Fitting a nanobody to a clostridial HIT domain protein

The site on this HIT domain-containing protein from Clostridia poses a mixed chemical problem. Greasy side chains from a short helix and nearby loops lie among acids and lysines, so a binder has to cover the hydrophobic surface without stranding the charges around it. All structures and binding effects here come from computer models, and none has been measured.

Target: MDCIFCKIANGEIPSSKVYEDDKILAFNDLNPVAPYHILVIPKKHYASILDVPAEEMGIIADIHNAINTIAKEKGFDKTGFRIINNCGEDGGQEVKHIHYHVLAGKKLPNYEAEEK

Starting nanobody: QVQLQESGGGLVQAGGSLRLSCAGSGRTFSIFVMAWFRQAPGKEREFVSSIYLRSGGTVYRDSVKGRFTIARDNAANAVYLQMNSLKPEDTAVYYCAAFSKSYDGSYWGQGTQVTVSS

Modelled complex:
Amino acid sequence: MDCIFCKIANGEIPSSKVYEDDKILAFNDLNPVAPYHILVIPKKHYASILDVPAEEMGIIADIHNAINTIAKEKGFDKTGFRIINNCGEDGGQEVKHIHYHVLAGKKLPNYEAEEK
Amino acid sequence: QVQLQESGGGLVQAGGSLRLSCAGSGRTFSIFVMAWFRQAPGKEREFVSSIYLRSGGTVYRDSVKGRFTIARDNAANAVYLQMNSLKPEDTAVYYCAAFSKSYDGSYWGQGTQVTVSS
């Protein structure tokens, strides 16, 4: 796969790793918007959540298990965090390899309704 | 499609400097990262540096941190690699790569030879 997140997952492009197992890689975002801004990806390529076959949805559980582990190790399991998965253009997905943002370490902004 | 053209390679003595350029043309609007890779004879291609075109965020291979600087010129659809304090182990063909927001999309240049003599 020539996908940039696939290259990060296979070690070809270095990353600031936070967590890694056989199926999951988590690494720090280069442009964090919070004290913790971690990207969590499956090593297998799926373009988006819509592209994960029903029989493979266990990978999503693996992602959330990794997030729980990270939260406990970093200490933000006690203070709270936000998980974001963007899908498609309107969702703001910029890389066509499914990824979850984990934001923590500060009071996060409330959601705002879009103005007219 | 996207076409990439590298330039600026050459022969230089250890401790010297070179500046590599990579110009992109074609459908470049979906490119979000540009990168440099290198390949020495008989070795696998390895990552050198990358830059996120929107934010300017950079990544470097550990062995080049502090010596190499990647920079972008968004108006020119180009990236540059300033290589200082060059060492014989930096000798390789340097390839420019561009990564598209479209799934599986990557584009590669033909490469430019960098030779560092002792």
């Amino acid at each position: 796969m020539d996908c940039i997140f696939c290259k990060i997952a296979n070690g070809e492009i270095p990353s600031s790793k936070v967590y890694e197992d056989d199926k999951i890689l988590a690494f720090n975002d280069l442009n964090p918007v919070a004290p913790y801004h971690i990207l969590v990806i499956p090593k297998k390529h799926y373009a988006s959540i819509l592209d994960v076959p029903a029989e493979e949805m266990g990978i999503i559980a693996d992602i959330h298990n990794a997030i729980n582990t990270i939260a406990k190790e970093k200490g933000f399991d006690k203070t709270g965090f936000r998980i974001i998965n963007n899908c498609g253009e309107d969702g703001g997905q910029e890389v066509k390899h499914i990824h979850y943002h984990v934001l923590a370490g500060k009071k996060l902004p409330n959601y705002e309704a879009e103005e007219k | 499609q996207v076409q990439l053209q590298e330039s600026g390679g050459g022969l230089v003595q250890a401790g010297g400097s070179l500046r590599l350029s990579c110009a992109g043309s074609g459908r470049t609007f979906s490119i979000f990262v540009m990168a440099w890779f290198r390949q020495a004879p008989g070795k696998e291609r390895e990552f050198v540096s990358s830059i996120y075109l929107r934010s300017g965020g950079t990544v470097y291979r550990d062995s080049v941190k502090g010596r190499f600087t990647i920079a972008r010129d968004n108006a020119a659809n180009a990236v540059y690699l300033q290589m200082n304090s060059l060492k014989p182990e930096d000798t390789a063909v340097y390839y420019c790569a561009a990564f598209s927001k479209s799934y599986d999309g990557s584009y590669w240049g033909q490469g430019t030879q960098v030779t560092v003599s002792s």

Residues are numbered sequentially along each chain, without an antibody numbering scheme. Each trial mutates the current lead, the best design so far.

Trial 1 combines Y103K, D104E and S106N in CDR3. S106 hydrogen-bonds to target D2, while Y103 and D104 only graze the area around target H45. What's the binding verdict?

Prediction: Unfavorable, with weaker binding. The model cannot place this variant reliably, so neither its contacts nor the responsible mutation can be identified.

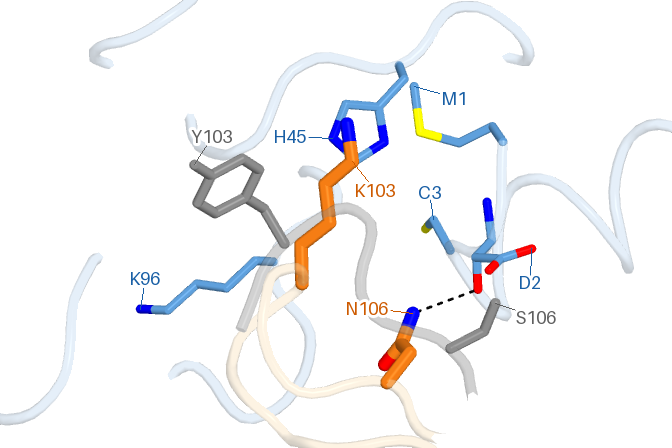
S106N and Y103K near target D2, H45 and K96, with old side chains gray, new ones orange and target residues blue. In every panel, a dashed line is a polar contact in that particular model; the text follows the consensus of the predictions, so the two can differ.

Trial 2 pairs F32H in CDR1 with T58D in CDR2. F32 rests against target I4 and V95, and T58 brushes target L30. Is the pair beneficial, detrimental or neutral?

Prediction: Strongly detrimental. Again there is no trustworthy pose. Both mutations add polarity beside greasy residues, which may be the cost.

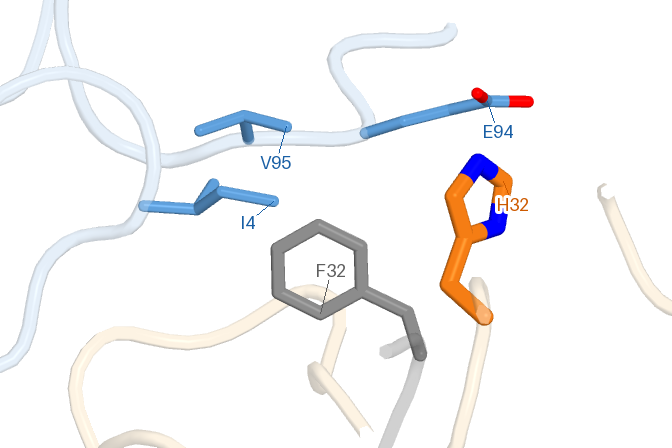
F32H with target I4, E94 and V95.

Trial 3 is F99W, where CDR3 leans on I4 and K7 of the target helix. How does it alter the interaction?

Prediction: The interaction is enhanced. Tryptophan keeps that packing and hydrogen-bonds to the backbone of target D2, although framework F37 loses target E12. A broad ring with an NH donor seems to suit this partly polar spot. F99W joins the lead.

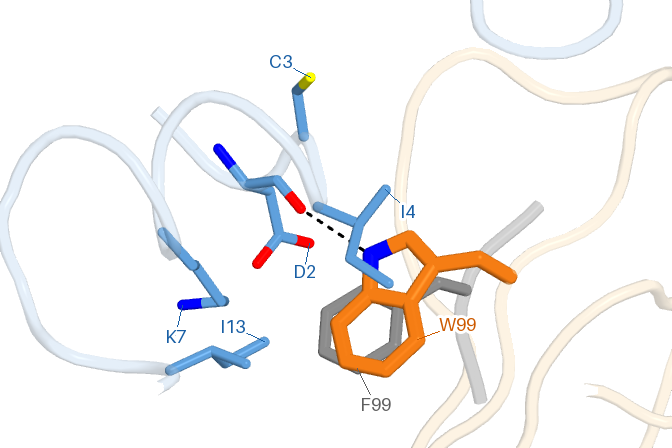
F99W with target D2, I4 and K7.

Trial 4 makes G105D, at a CDR3 glycine just within reach of target D2. What's the verdict?

Prediction: Unfavorable, with weaker binding. The aspartate finds no lasting partner, though binder Y103 now meets target C3. In this version of the loop, the acid may be poorly accommodated.

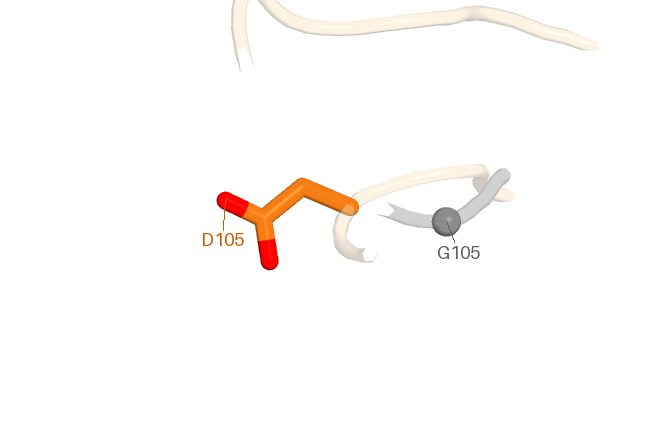
G105D, with the old binder laid onto the new pose and no target residue near enough to draw.

Trial 5 tries K101R in CDR3, where the lysine forms a salt bridge with target E94. Which label fits?

Prediction: Neutral. Arginine makes the same bridge and packing, so the lead stays.

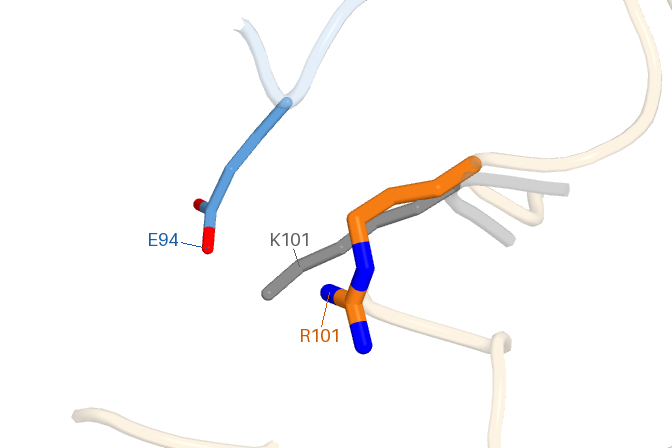
K101R with target E94.

Trial 6 combines K101R, at that bridge, with S102D, whose serine has no consistent target contact. How does the interaction respond?

Prediction: It is essentially unaltered. R101 trades the salt bridge for a backbone hydrogen bond to target K96, which D102 only skims.

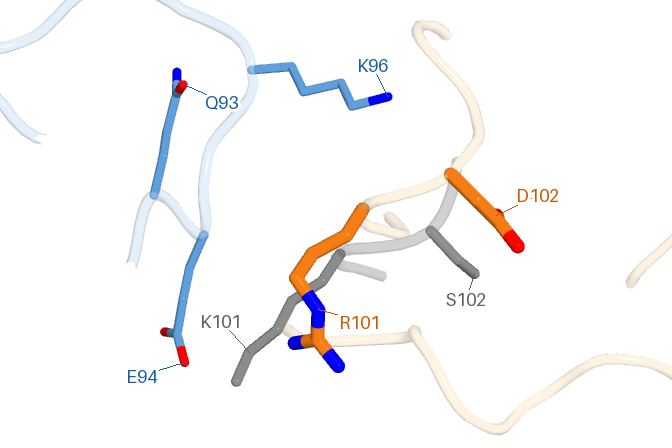
K101R and S102D with target Q93, E94 and K96.

Trial 7 joins K101R to Y52N and V59I in CDR2. Y52 lies against target L30, and V59 against target P14 and L30. What's the verdict?

Prediction: Unfavorable, with much weaker binding. I59 keeps the valine's partners and R101 behaves as in trial 6, but N52 leaves L30 and hardly reaches target E94. The lost aromatic ring is the likeliest cause, though it is not tested alone.

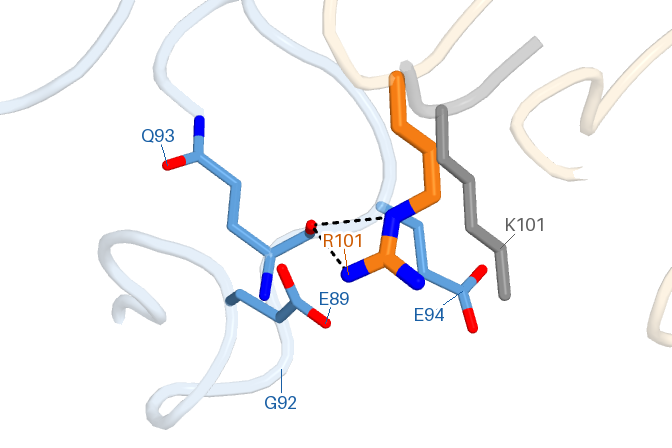
K101R with target E89, Q93 and E94.

Trial 8 pairs K101R with V33A in CDR1, where valine presses on target I4. Beneficial, detrimental or neutral?

Prediction: Beneficial. A33 nearly lets go of I4, but binder Y52 now reaches it, and binder F32 gains target E94. R101 keeps its bridge. Since K101R alone is neutral, the gain probably comes from alanine making room for the neighboring rings. Both mutations carry forward.

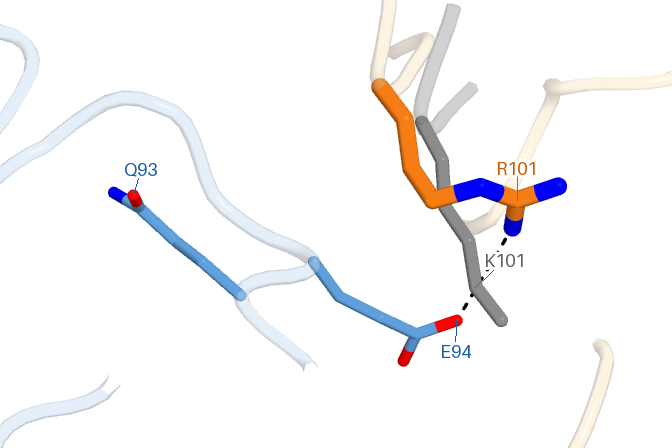
K101R with target Q93 and E94.

Trial 9 is Y52W, at a tyrosine now touching target I4 and L30. What happens to the interaction?

Prediction: It is enhanced. W52 keeps both and extends to target F5 and V95, while binder F37 loses target K7. The larger ring appears to cover the hydrophobic patch more fully, which also fits the loss seen with the N52 variant. Y52W is kept.

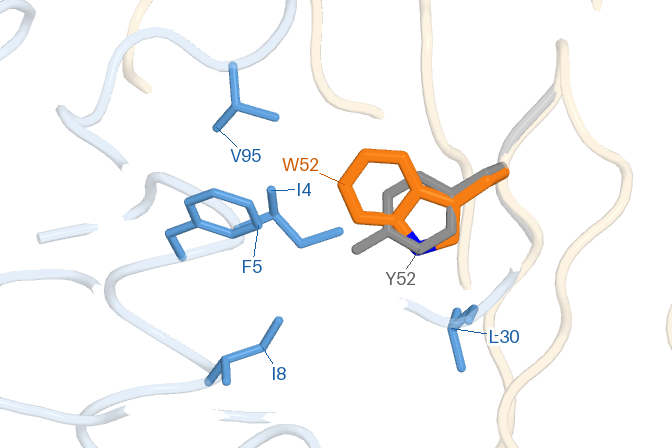
Y52W with target I4, F5, L30 and V95.

Trial 10 makes D104T. In the current lead, this aspartate hydrogen-bonds to target H45 and sits against target K96. What's the verdict?

Prediction: Indifferent, with no real change. Threonine keeps K96 but drops the hydrogen bond, and binder R45 no longer sits near the like charge of target K7. These effects may be small or may cancel.

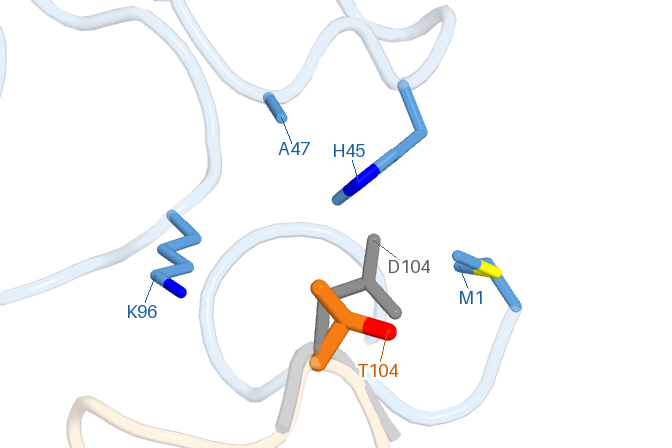
D104T with target H45 and K96.

Trial 11 tests S102D alone, at a serine now grazing target K96. Which label applies?

Prediction: Neutral. The aspartate forms no salt bridge with the lysine, and easing the same R45 repulsion brings no evident gain.

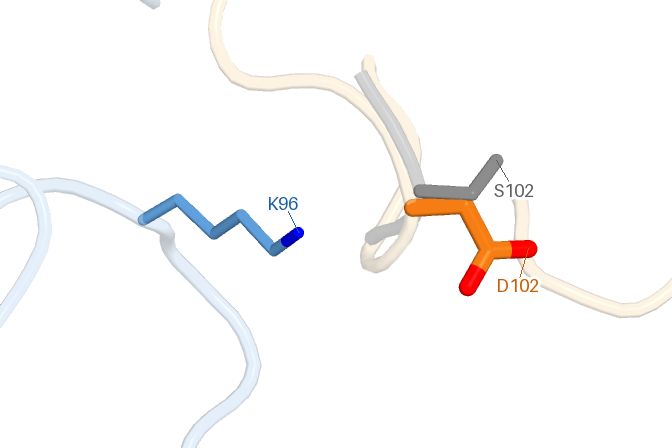
S102D with target K96.

Trial 12 is R101N, at the arginine bridging to target E94. How does this alter the interaction?

Prediction: It leaves the interaction much as it was. Asparagine still contacts E94 without the bridge, suggesting that the charge pair adds little. The lead keeps R101.

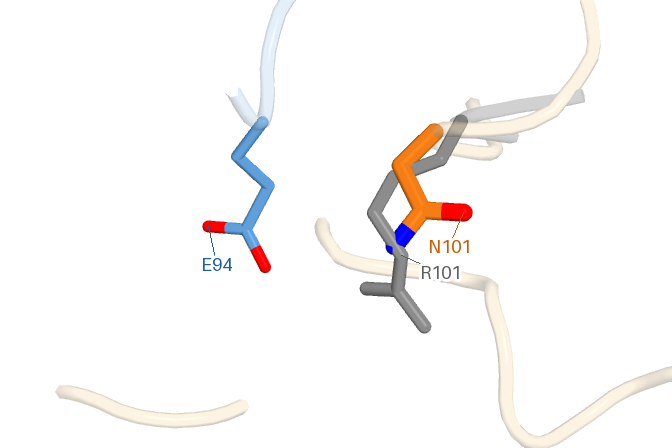
R101N with target E94.

Trial 13 combines S102D and D104P, at the serine near target K96 and the aspartate bonded to target H45. What's the verdict?

Prediction: Indifferent. D102 has no stable contact, and P104 exchanges H45 and K96 for target M1. This stretch of CDR3 seems tolerant.

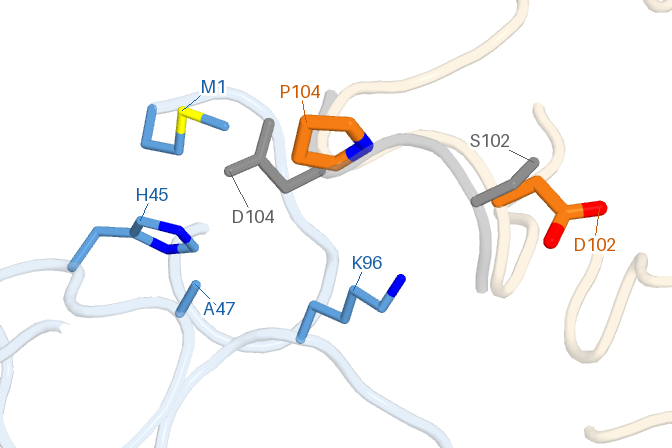
D104P and S102D with target M1, H45 and K96.

Trial 14 brings together Y103D, G105D and S106A. Y103 has no regular partner, G105 brushes target D2 and C3, and S106 hydrogen-bonds to D2. Beneficial, detrimental or neutral?

Prediction: Beneficial. D105 settles against target M1 and D2 and hydrogen-bonds to the D2 backbone. A106 gives up the serine's bond, and D103 skims target K96. Elsewhere on the binder, W108 meets D2, S102 gains a backbone hydrogen bond to K96, and F37 regains target K7. G105D alone hurts an earlier lead, so its fit probably depends on its surroundings, and no single mutation earns the credit. All three carry forward.

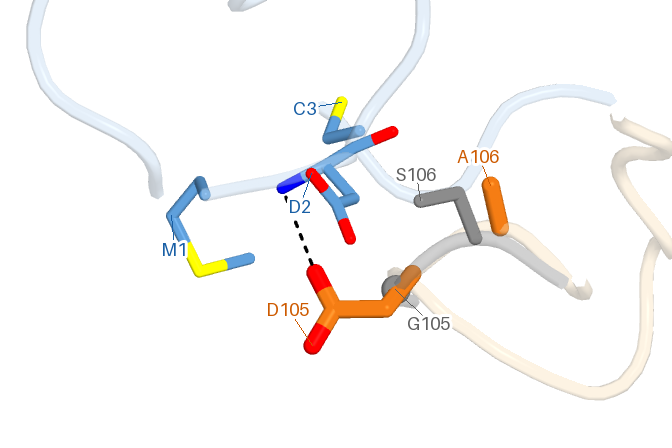
G105D and S106A with target M1, D2 and C3.

Trial 15 is F32Y, at the ring touching target I4, E94 and V95. How does the interaction change?

Prediction: It is effectively unaltered. Tyrosine keeps the same partners, and its hydroxyl apparently adds nothing.

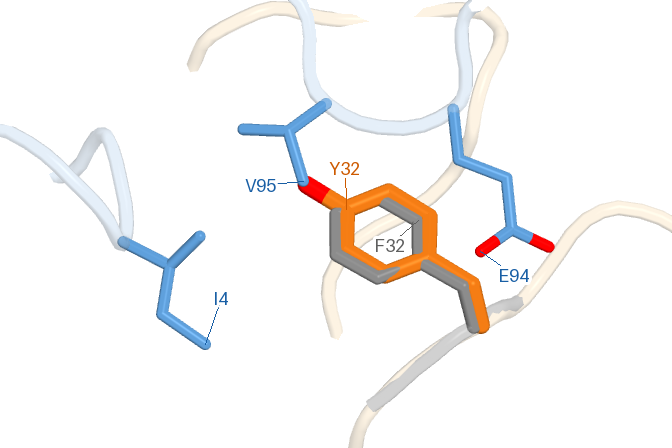
F32Y with target I4, E94 and V95.

Trial 16 makes S55Q in CDR2, where serine hydrogen-bonds to target N31. What's the verdict?

Prediction: Indifferent. Glutamine stays against N31 without the bond, which therefore looks dispensable.

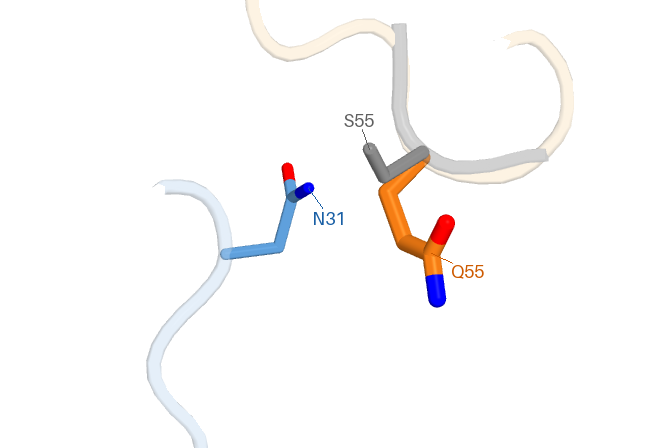
S55Q with target N31.

The best design is the lead from trial 14, carrying V33A, Y52W, F99W, K101R, Y103D, G105D and S106A. Its interface is modelled with confidence, and it is predicted to bind far better than the starting nanobody.

Final nanobody: QVQLQESGGGLVQAGGSLRLSCAGSGRTFSIFAMAWFRQAPGKEREFVSSIWLRSGGTVYRDSVKGRFTIARDNAANAVYLQMNSLKPEDTAVYYCAAWSRSDDDAYWGQGTQVTVSS

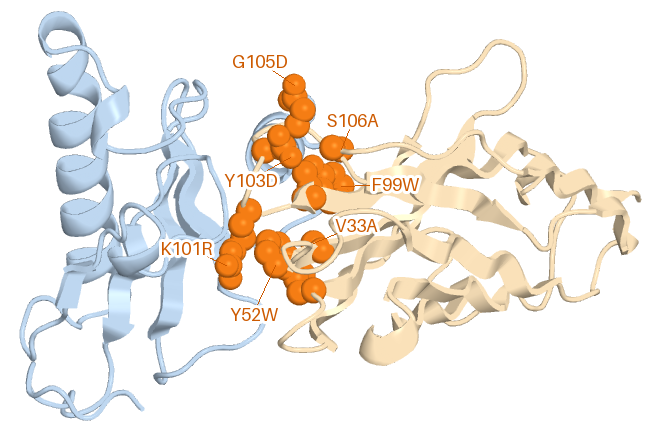
The final complex, with the target pale blue, the binder pale orange and the mutated side chains as orange spheres.

The predictions favor large aromatic side chains around target I4. Tryptophan at binder position 52 spans the hydrophobic patch, tryptophan at 99 adds a backbone hydrogen bond to its packing, and either phenylalanine or tyrosine serves at 32. A small residue at 33 seems to give the rings room. Binder F37, F47 and V59 cover target I13, P14 and L30, and R54 pairs with target E94, though none is tested alone.

At the polar edge, the models favor D103, D105 and A106 as a set, with D105 and W108 hydrogen-bonding to target D2. Binder positions 55, 101, 102 and 104 tolerate the swaps tried, even when a hydrogen bond or salt bridge disappears. They argue against adding D105 without its companions, and against replacing the rings at 32 or 52 with smaller polar residues, although that last warning rests on combined mutations.